# Mutations at the interface between a nanobody and a YchJ-like protein

The target was a bacterial YchJ-like middle NTF2-like domain-containing protein, and the sequence used may represent a single domain of it.

Target sequence: MRSRYSAYALNKANYIIDTTHKESPHYLKNKSEWKKEILVFCKSTQFQNLEIIDESVPSKTATVTFIASLLQNGHDITFTEKSTFKKLGEKWLYVSGTKKDGIHFDL

Starting nanobody (VHH) sequence: QVQLVESGGGLVQAGDSLTLSCAASGRTPILFSMGWFRQHPGKEREFVASIRLISGSTYYADSVKGRFTISRDDVKNMVYLQMNSLKPEDTAVYYCAAHTLLNPILSESDVKYWGQGTQVTVSS

The two are predicted to dock like this:
């Protein structure tokens, strides 16, 4: 999770694409439109803080619950997510997440 | 704050078509996804359709696939829901939804901003 957060903050769209599982609802076959979408988000958003509040790593599936403190054009878009990752070879790929707007320690 | 304003609802007969529209008004953050949910009387809101505003990718509930089409107007910050071959079971309050994150809207928990809703009634 921390590497993907850093990738967003550093405009590393290819890293986000390469670490997204094909089963993810985020996944787009059109990589140029997907990269464009990611870059618009990265460039418009101030990545202020990341707080990991829970994680569970069974053998092939992991969950990470985090709070991302974000600012976008003066608007607070902070959210909490419980993300699911699946292991493919040596890599953990992002699959999906349950989100709530704002700060939620019980997600 | 973001205000989402729905229009186009009304009373129609089974087999008819309607177009709903939703405008994001005021000084808004960048919206990355917009969509539609509906609430049948006495039931929870359910997902209908959504669109990723930059890529144009669309998502539909199985119950409306092939009959409903979501589209966008990037110039006017608007989305549309074309509803064809309407059935009485499509009767509901339809809500516009939006958020500022990169995931598609697929469930209520994905939504940051809600409209006030517009009634669609389909009589047999």
């Amino acid at each position: 999770m921390r590497s993907r957060y850093s990738a967003y903050a550093l405009n590393k769209a290819n890293y986000i694409i390469d670490t997204t599982h094909k089963e993810s609802p985020h996944y787009l076959k059109n990589k140029s439109e997907w990269k464009k979408e990611i870059l618009v988000f990265c460039k418009s958003t101030q990545f202020q803080n990341l707080e990991i509040i829970d994680e569970s790593v069974p053998s092939k599936t992991a969950t990470v619950t985090f709070i991302a403190s974000l600012l976008q054009n003066g608007h607070d878009i902070t959210f909490t997510e419980k993300s699911t990752f699946k292991k493919l070879g040596e890599k953990w790929l992002y699959v999906s997440g349950t989100k709530k707007d704002g700060i939620h320690f019980d997600l | 704050q973001v205000q989402l304003v729905e229009s186009g609802g009304g009373l129609v007969q089974a087999g008819d078509s309607l177009t709903l529209s939703c405008a994001a008004s005021g000084r808004t953050p960048i919206l990355f996804s917009m969509g539609w949910f509906r609430q049948h009387p006495g039931k929870e809101r359910e997902f209908v359709a959504s669109i990723r505003l930059i890529s144009g990718s669309t998502y539909y509930a199985d119950s409306v696939k092939g009959r409903f089409t979501i589209s966008r107007d990037d110039v006017k910050n608007m989305v549309y829901l074309q509803m064809n071959s309407l059935k009485p079971e499509d009767t509901a309050v339809y809500y516009c939804a939006a958020h500022t994150l990169l995931n598609p809207i697929l469930s209520e928990s994905d939504v940051k901003y809600w409209g006030q809703g517009t009634q669609v009634t389909v009589s047999s």

Numbering is sequential along each chain and follows no antibody scheme. The site on the target comprised a helical surface (Tyr8 and residues between Glu33 and Ser44), two loops (Pro25 to Leu28 and Gln72 to Thr78), and strand residues including Phe79, Tyr94, Lys99 and Asp101. All three of the nanobody's complementarity-determining regions (CDRs) contacted it.

Every structure and outcome here was computed, and none was measured in a laboratory. Each mutant was compared with the baseline, the best design up to that point.

## Thr28Ser, Ser55Ala, Pro104Ala and Ser109Gly

Mutating threonine 28 to serine, serine 55 to alanine, proline 104 to alanine and serine 109 to glycine was predicted to be beneficial. In CDR2, position 55 exchanged a hydrogen bond to target Glu37 for packing against Glu33. In CDR3, Ala104 formed a backbone hydrogen bond to target His26, where proline, which lacks an amide hydrogen, had only packed. Binder positions 28 and 109 stayed peripheral. No mutation could be credited individually, and all four were carried forward.

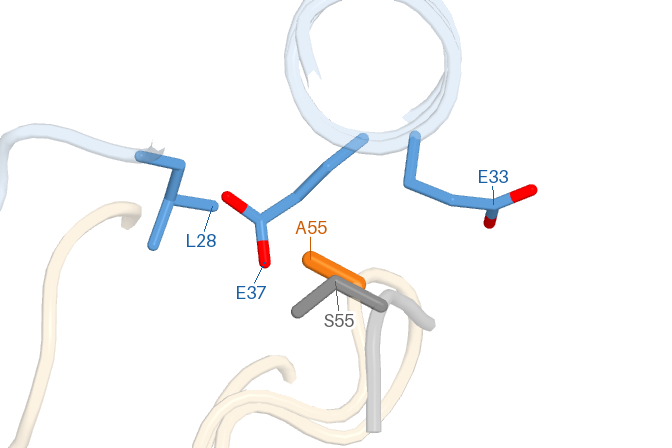
Serine 55 to alanine, with the old side chain in gray, the new one in orange, and target Leu28, Glu33 and Glu37 in blue. These views use one predicted model apiece and draw its polar contacts as dashes; only those that persist from model to model count as bonds in the text.

## Ile30Met and Ala55Gly

With isoleucine 30 to methionine and alanine 55 to glycine, the modelled interface deteriorated sharply. Binder Ile30 had made a backbone hydrogen bond to target Gln72, and Ala55 had rested against target Glu33. The mutant could not be placed reliably on the target, so the cause remained unresolved.

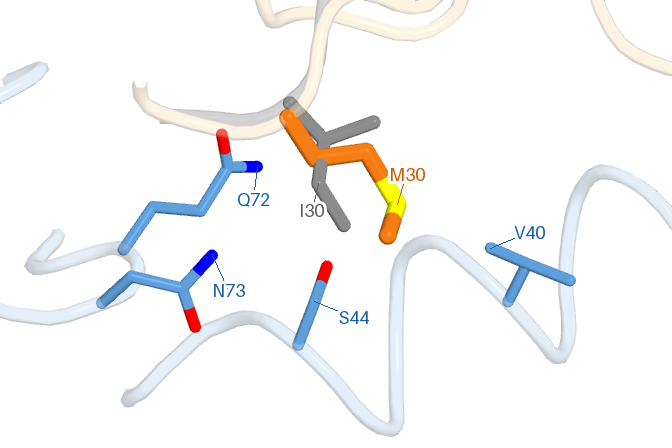
Isoleucine 30 to methionine, with target Val40, Ser44, Gln72 and Asn73.

## Ser28His and Arg52Tyr

Changing serine 28 to histidine and arginine 52 to tyrosine was predicted to be strongly deleterious, and no dependable complex emerged. Arg52 in CDR2 had joined three target residues: Glu37 by a salt bridge, His26 by a hydrogen bond to its backbone, and Leu28 by packing. Tyrosine cannot supply the positive charge, which may explain the loss.

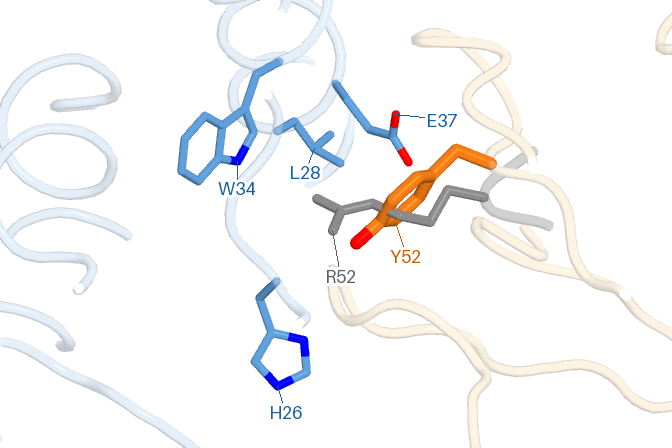
Arginine 52 to tyrosine, with target His26, Leu28, Trp34 and Glu37.

## Pro29Ser and Leu101Trp

The modelled interface improved on mutating proline 29 to serine and leucine 101 to tryptophan. Leu101 in CDR3 had lain against target Phe41 and Phe79. Tryptophan spanned target Ile77, Phe79, Lys99 and Asp101 and hydrogen bonded to the Ile77 backbone, suggesting that a broad ring with a polar NH suited this partly hydrophobic surface. Binder Ser29 gave up the proline's packing, while the Ser28 and Thr100 backbones bonded to target Asn73 and Gln72, respectively. Both mutations entered the baseline.

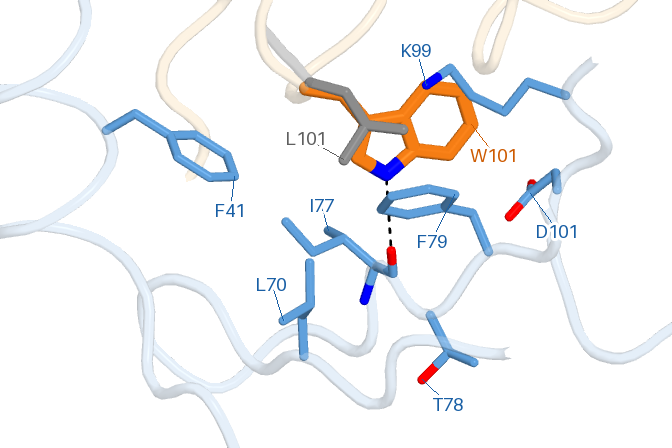
Leucine 101 to tryptophan, with target residues including Phe41, Ile77, Phe79, Lys99 and Asp101.

## Ser28Gly, Ser29Gly, Leu106Tyr and Gly109Pro

Serine 28 to glycine, serine 29 to glycine, leucine 106 to tyrosine and glycine 109 to proline were together predicted to be deleterious. Binder Tyr106 kept the packing against target Pro25 and His26 and added a hydrogen bond to the Pro25 backbone, but position 28 lost its bond to target Asn73. Adjacent glycines may have made CDR1 too flexible, or proline may have strained CDR3.

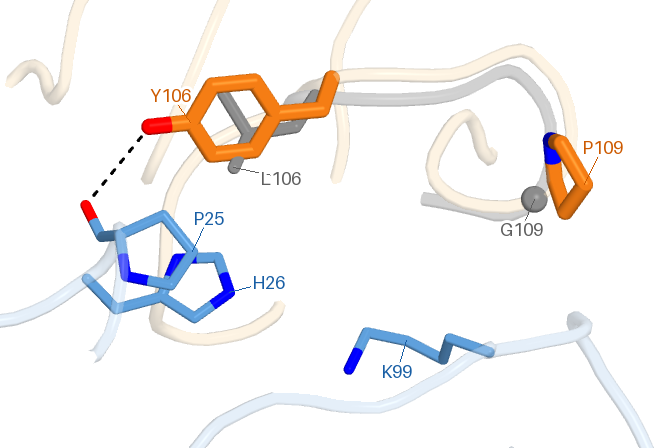
Leucine 106 to tyrosine and glycine 109 to proline, with target Pro25, His26 and Lys99.

## Thr100Val

On its own, threonine 100 to valine was predicted to be beneficial. This CDR3 residue retained its backbone hydrogen bond to target Gln72 and gained packing against Ile77. Valine has nearly the shape of threonine, with a methyl in place of the hydroxyl, which probably made it a better neighbour for the nonpolar isoleucine. The mutant became the baseline.

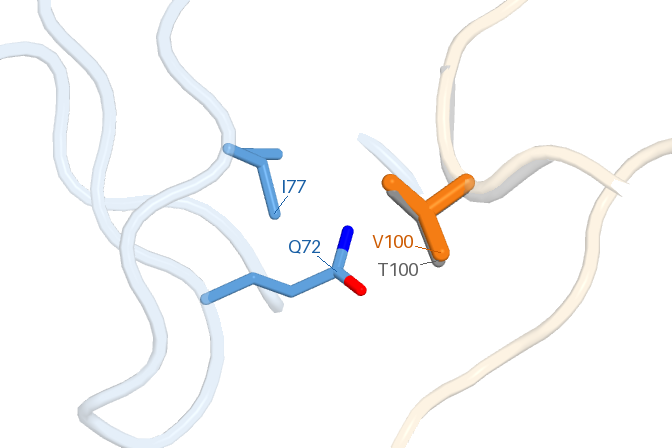
Threonine 100 to valine, with target Gln72 and Ile77.

## Ser107Gln

Serine 107 to glutamine caused a large deterioration of the modelled interface. The CDR3 serine had made no consistent contact, whereas glutamine hydrogen bonded to the backbone of target Gly97. The added bond did not explain the result, although the loop may need a small residue here to hold its shape.

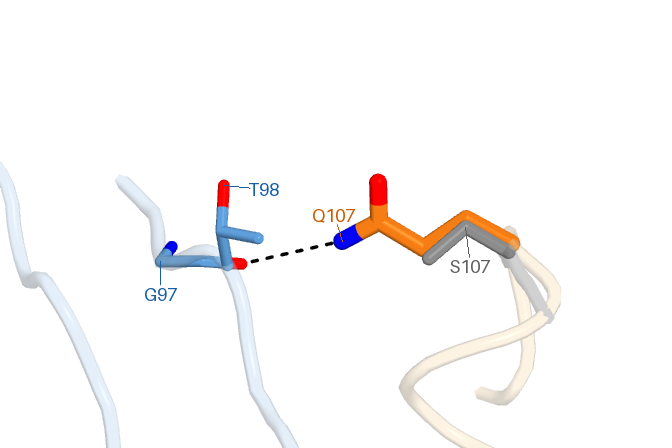
Serine 107 to glutamine, with target Gly97 and Thr98.

## Arg27Pro and Arg52Asn

A strongly deleterious effect was predicted for arginine 27 to proline with arginine 52 to asparagine. No trustworthy binding geometry was found. Binder Arg27 had leaned on target His75, and proline may have distorted CDR1, while the short, neutral Asn52 could not reproduce the salt bridge to target Glu37.

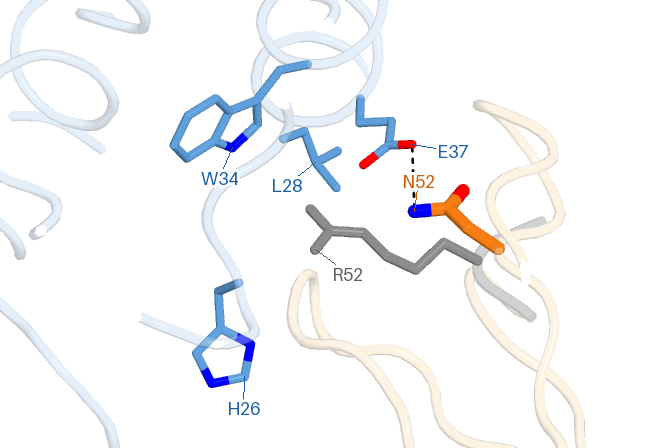
Arginine 52 to asparagine, with target His26, Leu28, Trp34 and Glu37.

## Ser29Leu, Ile54Val, Trp101Asp and Asn103Gln

When serine 29 to leucine, isoleucine 54 to valine, tryptophan 101 to aspartate and asparagine 103 to glutamine were combined, the modelled interface deteriorated severely. The new aspartate formed a salt bridge with target Lys99, but lost the contacts with Ile77 and Phe79 and lay near the target's like-charged Glu81. Binder Val54 no longer reached target Val40. These costs apparently outweighed new packing by binder Leu29 and hydrogen bonds from Gln103 to target Tyr94 and Lys99.

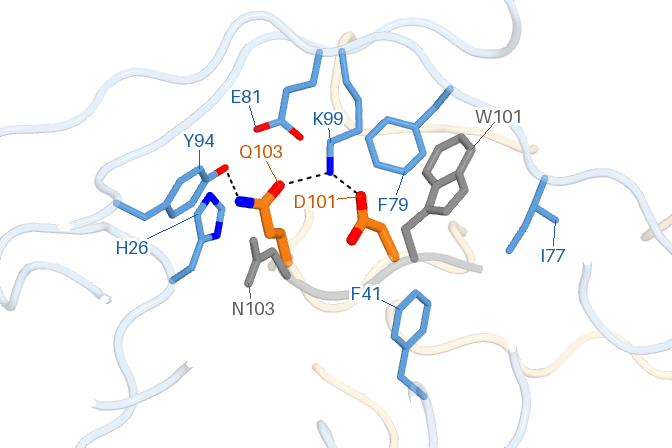
Tryptophan 101 to aspartate and asparagine 103 to glutamine, with target residues including Ile77, Phe79, Glu81, Tyr94 and Lys99.

## Ser29Val, Ile54Val, Ala55Trp and Ser57Asp

The combination of serine 29 to valine, isoleucine 54 to valine, alanine 55 to tryptophan and serine 57 to aspartate was predicted to be highly deleterious. Binder Trp55 extended over target Leu28, Asn30 and Glu33, and Val29 met target His75, but Val54 again lost target Val40. Asp57, like the serine before it, only grazed target Leu28. Reduced helix packing, excess bulk or negative charge near an acidic helix could each have contributed.

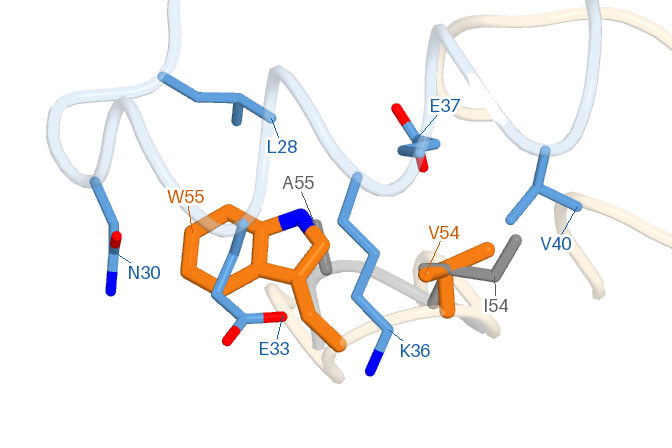
Isoleucine 54 to valine and alanine 55 to tryptophan, with target Leu28, Asn30, Glu33, Lys36, Glu37 and Val40.

## Ser33Tyr

The modelled interface deteriorated greatly with serine 33 to tyrosine alone. This CDR1 serine had no stable target contact, and tyrosine merely brushed target Glu37, while binder Leu106 lost its packing against target His26. The ring may have crowded the nanobody's own loops.

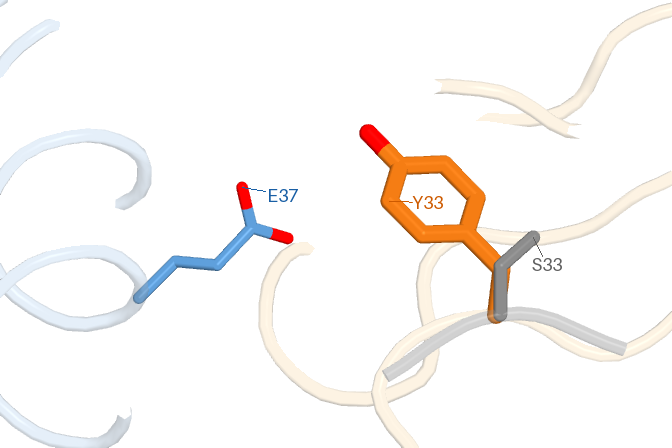
Serine 33 to tyrosine, with target Glu37.

## Ser57Ala

Serine 57 to alanine was predicted to be neutral. Both residues made only glancing contact with target Leu28, so this CDR2 hydroxyl appeared dispensable. Contacts gained elsewhere, including a hydrogen bond from binder Tyr59 to the target Pro25 backbone, brought no clear advantage, and the mutation was not retained.

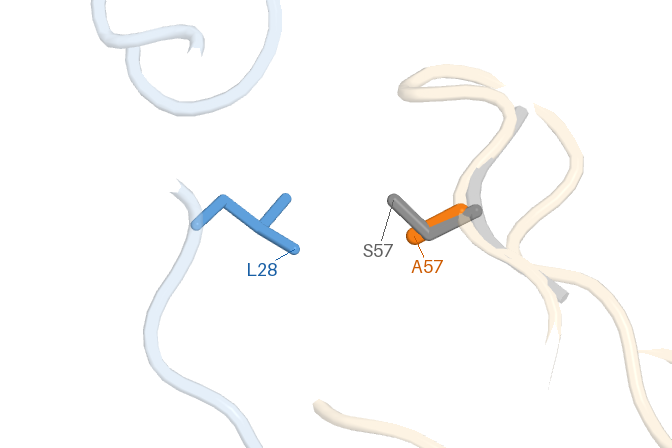
Serine 57 to alanine, with target Leu28.

## Arg27Phe, Arg52Asn, Ser57Thr and Gly109Ser

Together, arginine 27 to phenylalanine, arginine 52 to asparagine, serine 57 to threonine and glycine 109 to serine were predicted to be severely deleterious. Binder Phe27 lost target His75, and Asn52 kept neither the salt bridge to target Glu37 nor the bond to His26. Packing of Thr57 against target Leu28 and a hydrogen bond from Ser109 to the target Lys99 backbone evidently did not compensate.

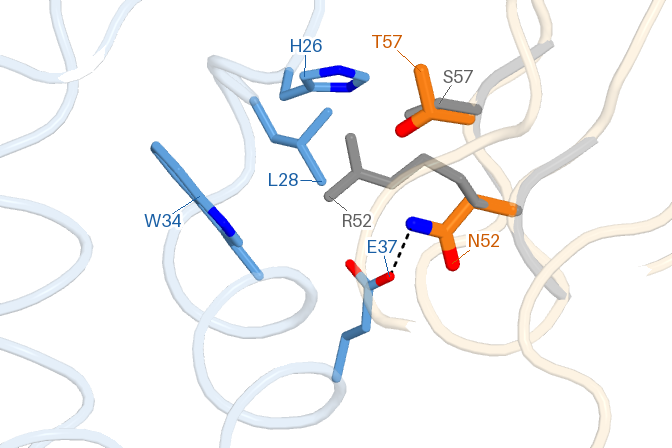
Arginine 52 to asparagine and serine 57 to threonine, with target His26, Leu28, Trp34 and Glu37.

## Asn103Gln and Gly109Ser

After mutation of asparagine 103 to glutamine and glycine 109 to serine, the modelled interface deteriorated. The longer Gln103 stayed against target His26 and reached Tyr94 with a hydrogen bond, while Ser109 remained peripheral. Binder Val100 lost its backbone bond to target Gln72, so the extra reach may have displaced CDR3.

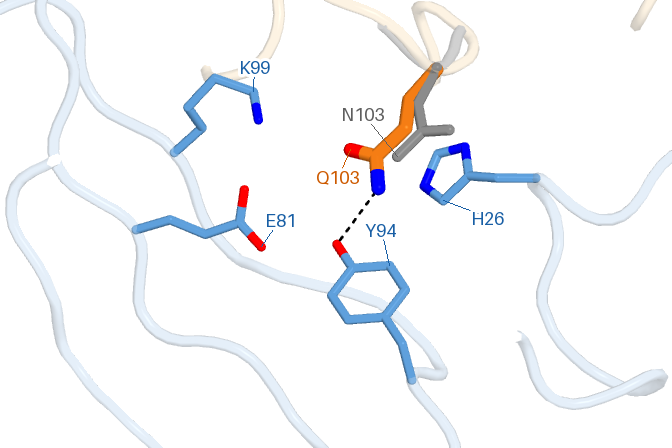
Asparagine 103 to glutamine, with target His26, Glu81, Tyr94 and Lys99.

## Phe32Trp, Arg52Lys, Leu102Ala and Asn103Ser

Phenylalanine 32 to tryptophan, arginine 52 to lysine, leucine 102 to alanine and asparagine 103 to serine were jointly predicted to be strongly deleterious, leaving no credible complex. Binder Phe32 had covered target Val40 and Phe41, and Leu102 had nestled among target Tyr8, Glu37, Ile38 and Phe41. Alanine probably underfilled that space, and lysine keeps arginine's charge without its hydrogen-bonding geometry, but the effects could not be separated.

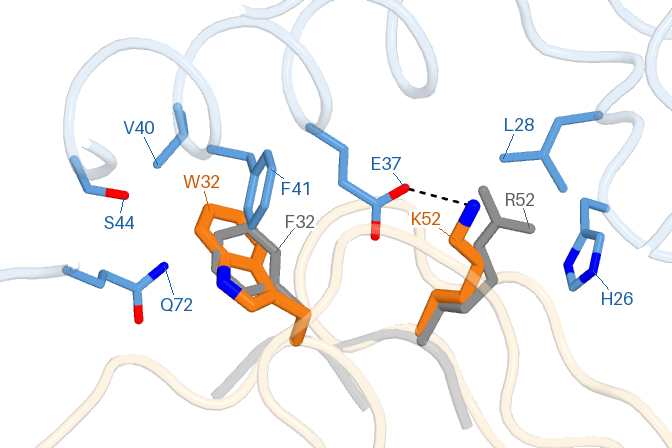
Phenylalanine 32 to tryptophan and arginine 52 to lysine, with target residues including His26, Glu37, Val40 and Phe41.

## Ser33Tyr and Ser107Gln

Pairing serine 33 to tyrosine with serine 107 to glutamine made the modelled interface deteriorate steeply, as each had alone. Tyr33 found no lasting partner and Gln107 only skimmed target Gly97 and Thr98. Binder Val100 lost its bond to target Gln72, and Leu106 its packing against target His26, consistent with a disturbed CDR3.

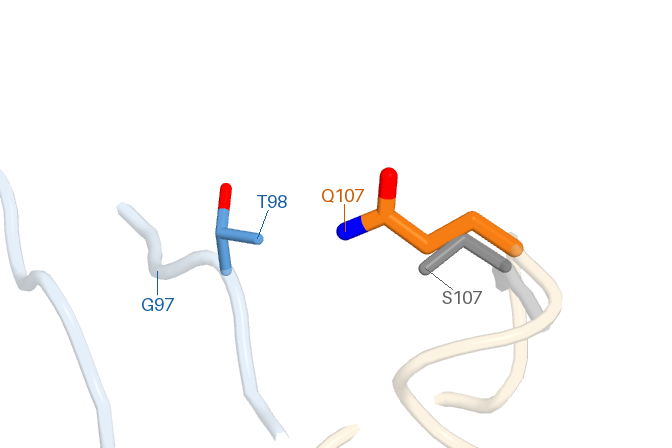
Serine 107 to glutamine, with target Gly97 and Thr98.

## Ser33Tyr and Val111Ala

Serine 33 to tyrosine with valine 111 to alanine was predicted to be highly deleterious. Neither position engaged the target appreciably before or after. Binder Leu102 and Asn103 gained hydrogen bonds, but the same Val100 and Leu106 contacts disappeared. Given its effect alone, the tyrosine probably sufficed to explain the outcome.

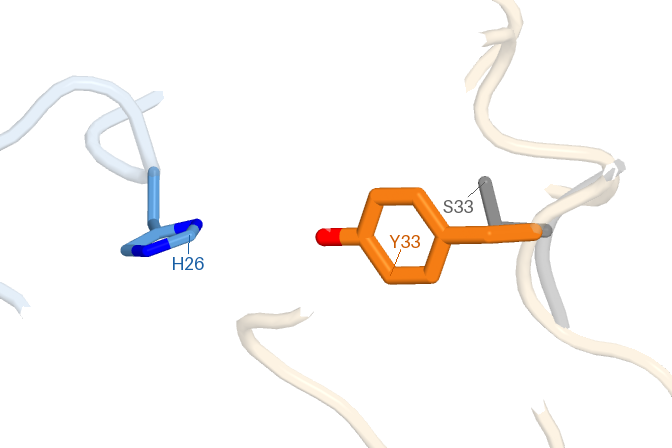
Serine 33 to tyrosine, with target His26.

## Arg52Phe and Leu102Ile

For arginine 52 to phenylalanine with leucine 102 to isoleucine, the predicted effect was strongly deleterious, and the nanobody's position could not be established. Phenylalanine offered no charge to target Glu37, and isoleucine, which branches closer to the backbone than leucine, may have fitted poorly against the helices.

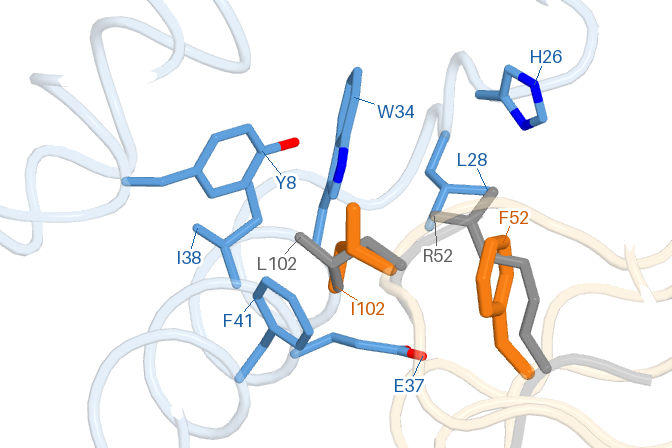
Leucine 102 to isoleucine and arginine 52 to phenylalanine, with target residues including Tyr8, His26, Glu37, Ile38 and Phe41.

## The final design and the preferences of the site

The best design was the baseline established by threonine 100 to valine, which also carried Ser28, Ser29, Ala55, Trp101, Ala104 and Gly109. Its modelled interface was greatly improved over the starting one, although it was predicted with only moderate confidence.

Final sequence: QVQLVESGGGLVQAGDSLTLSCAASGRSSILFSMGWFRQHPGKEREFVASIRLIAGSTYYADSVKGRFTISRDDVKNMVYLQMNSLKPEDTAVYYCAAHVWLNAILSEGDVKYWGQGTQVTVSS

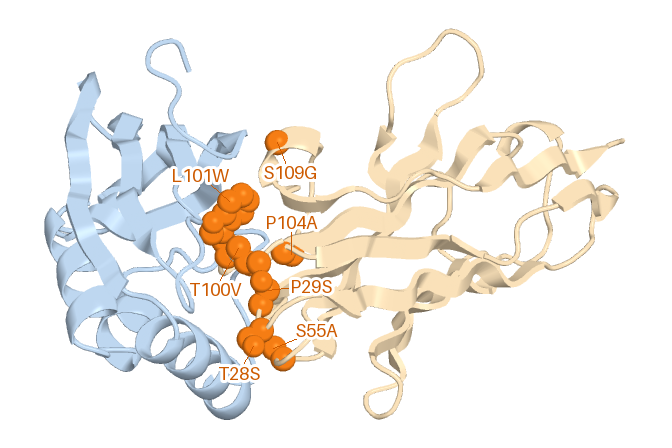
The final complex, with the target in pale blue, the nanobody in pale orange and the side chains that differ from the start as orange spheres.

The predictions favored hydrophobic side chains against the target's helices, supplied by binder Ile30, Phe32, Ile54 and Leu102. Beside target Ile77, they favored a nonpolar valine at binder position 100, the only gain isolated by a single mutation, and a large aromatic residue able to donate a hydrogen bond at 101. Binder Asn103, Ala104 and Leu106 held the target loop around His26, while Arg27 and Ser28 met target His75 and Asn73. Positive charges complemented the acidic residues, with binder Arg52 facing target Glu37 and the untested Lys112 facing target Asp101.

The predictions disfavored every mutant that replaced Arg52, although it was never changed alone. They also argued against enlarging binder Ser33 or Ser107 and, less directly, against an acid at 101, a shorter side chain at 54, a longer one at 103 or a substitute for Leu102. Overall, they favored preserving the central packing and charge pairs over adding hydrogen bonds at the margins.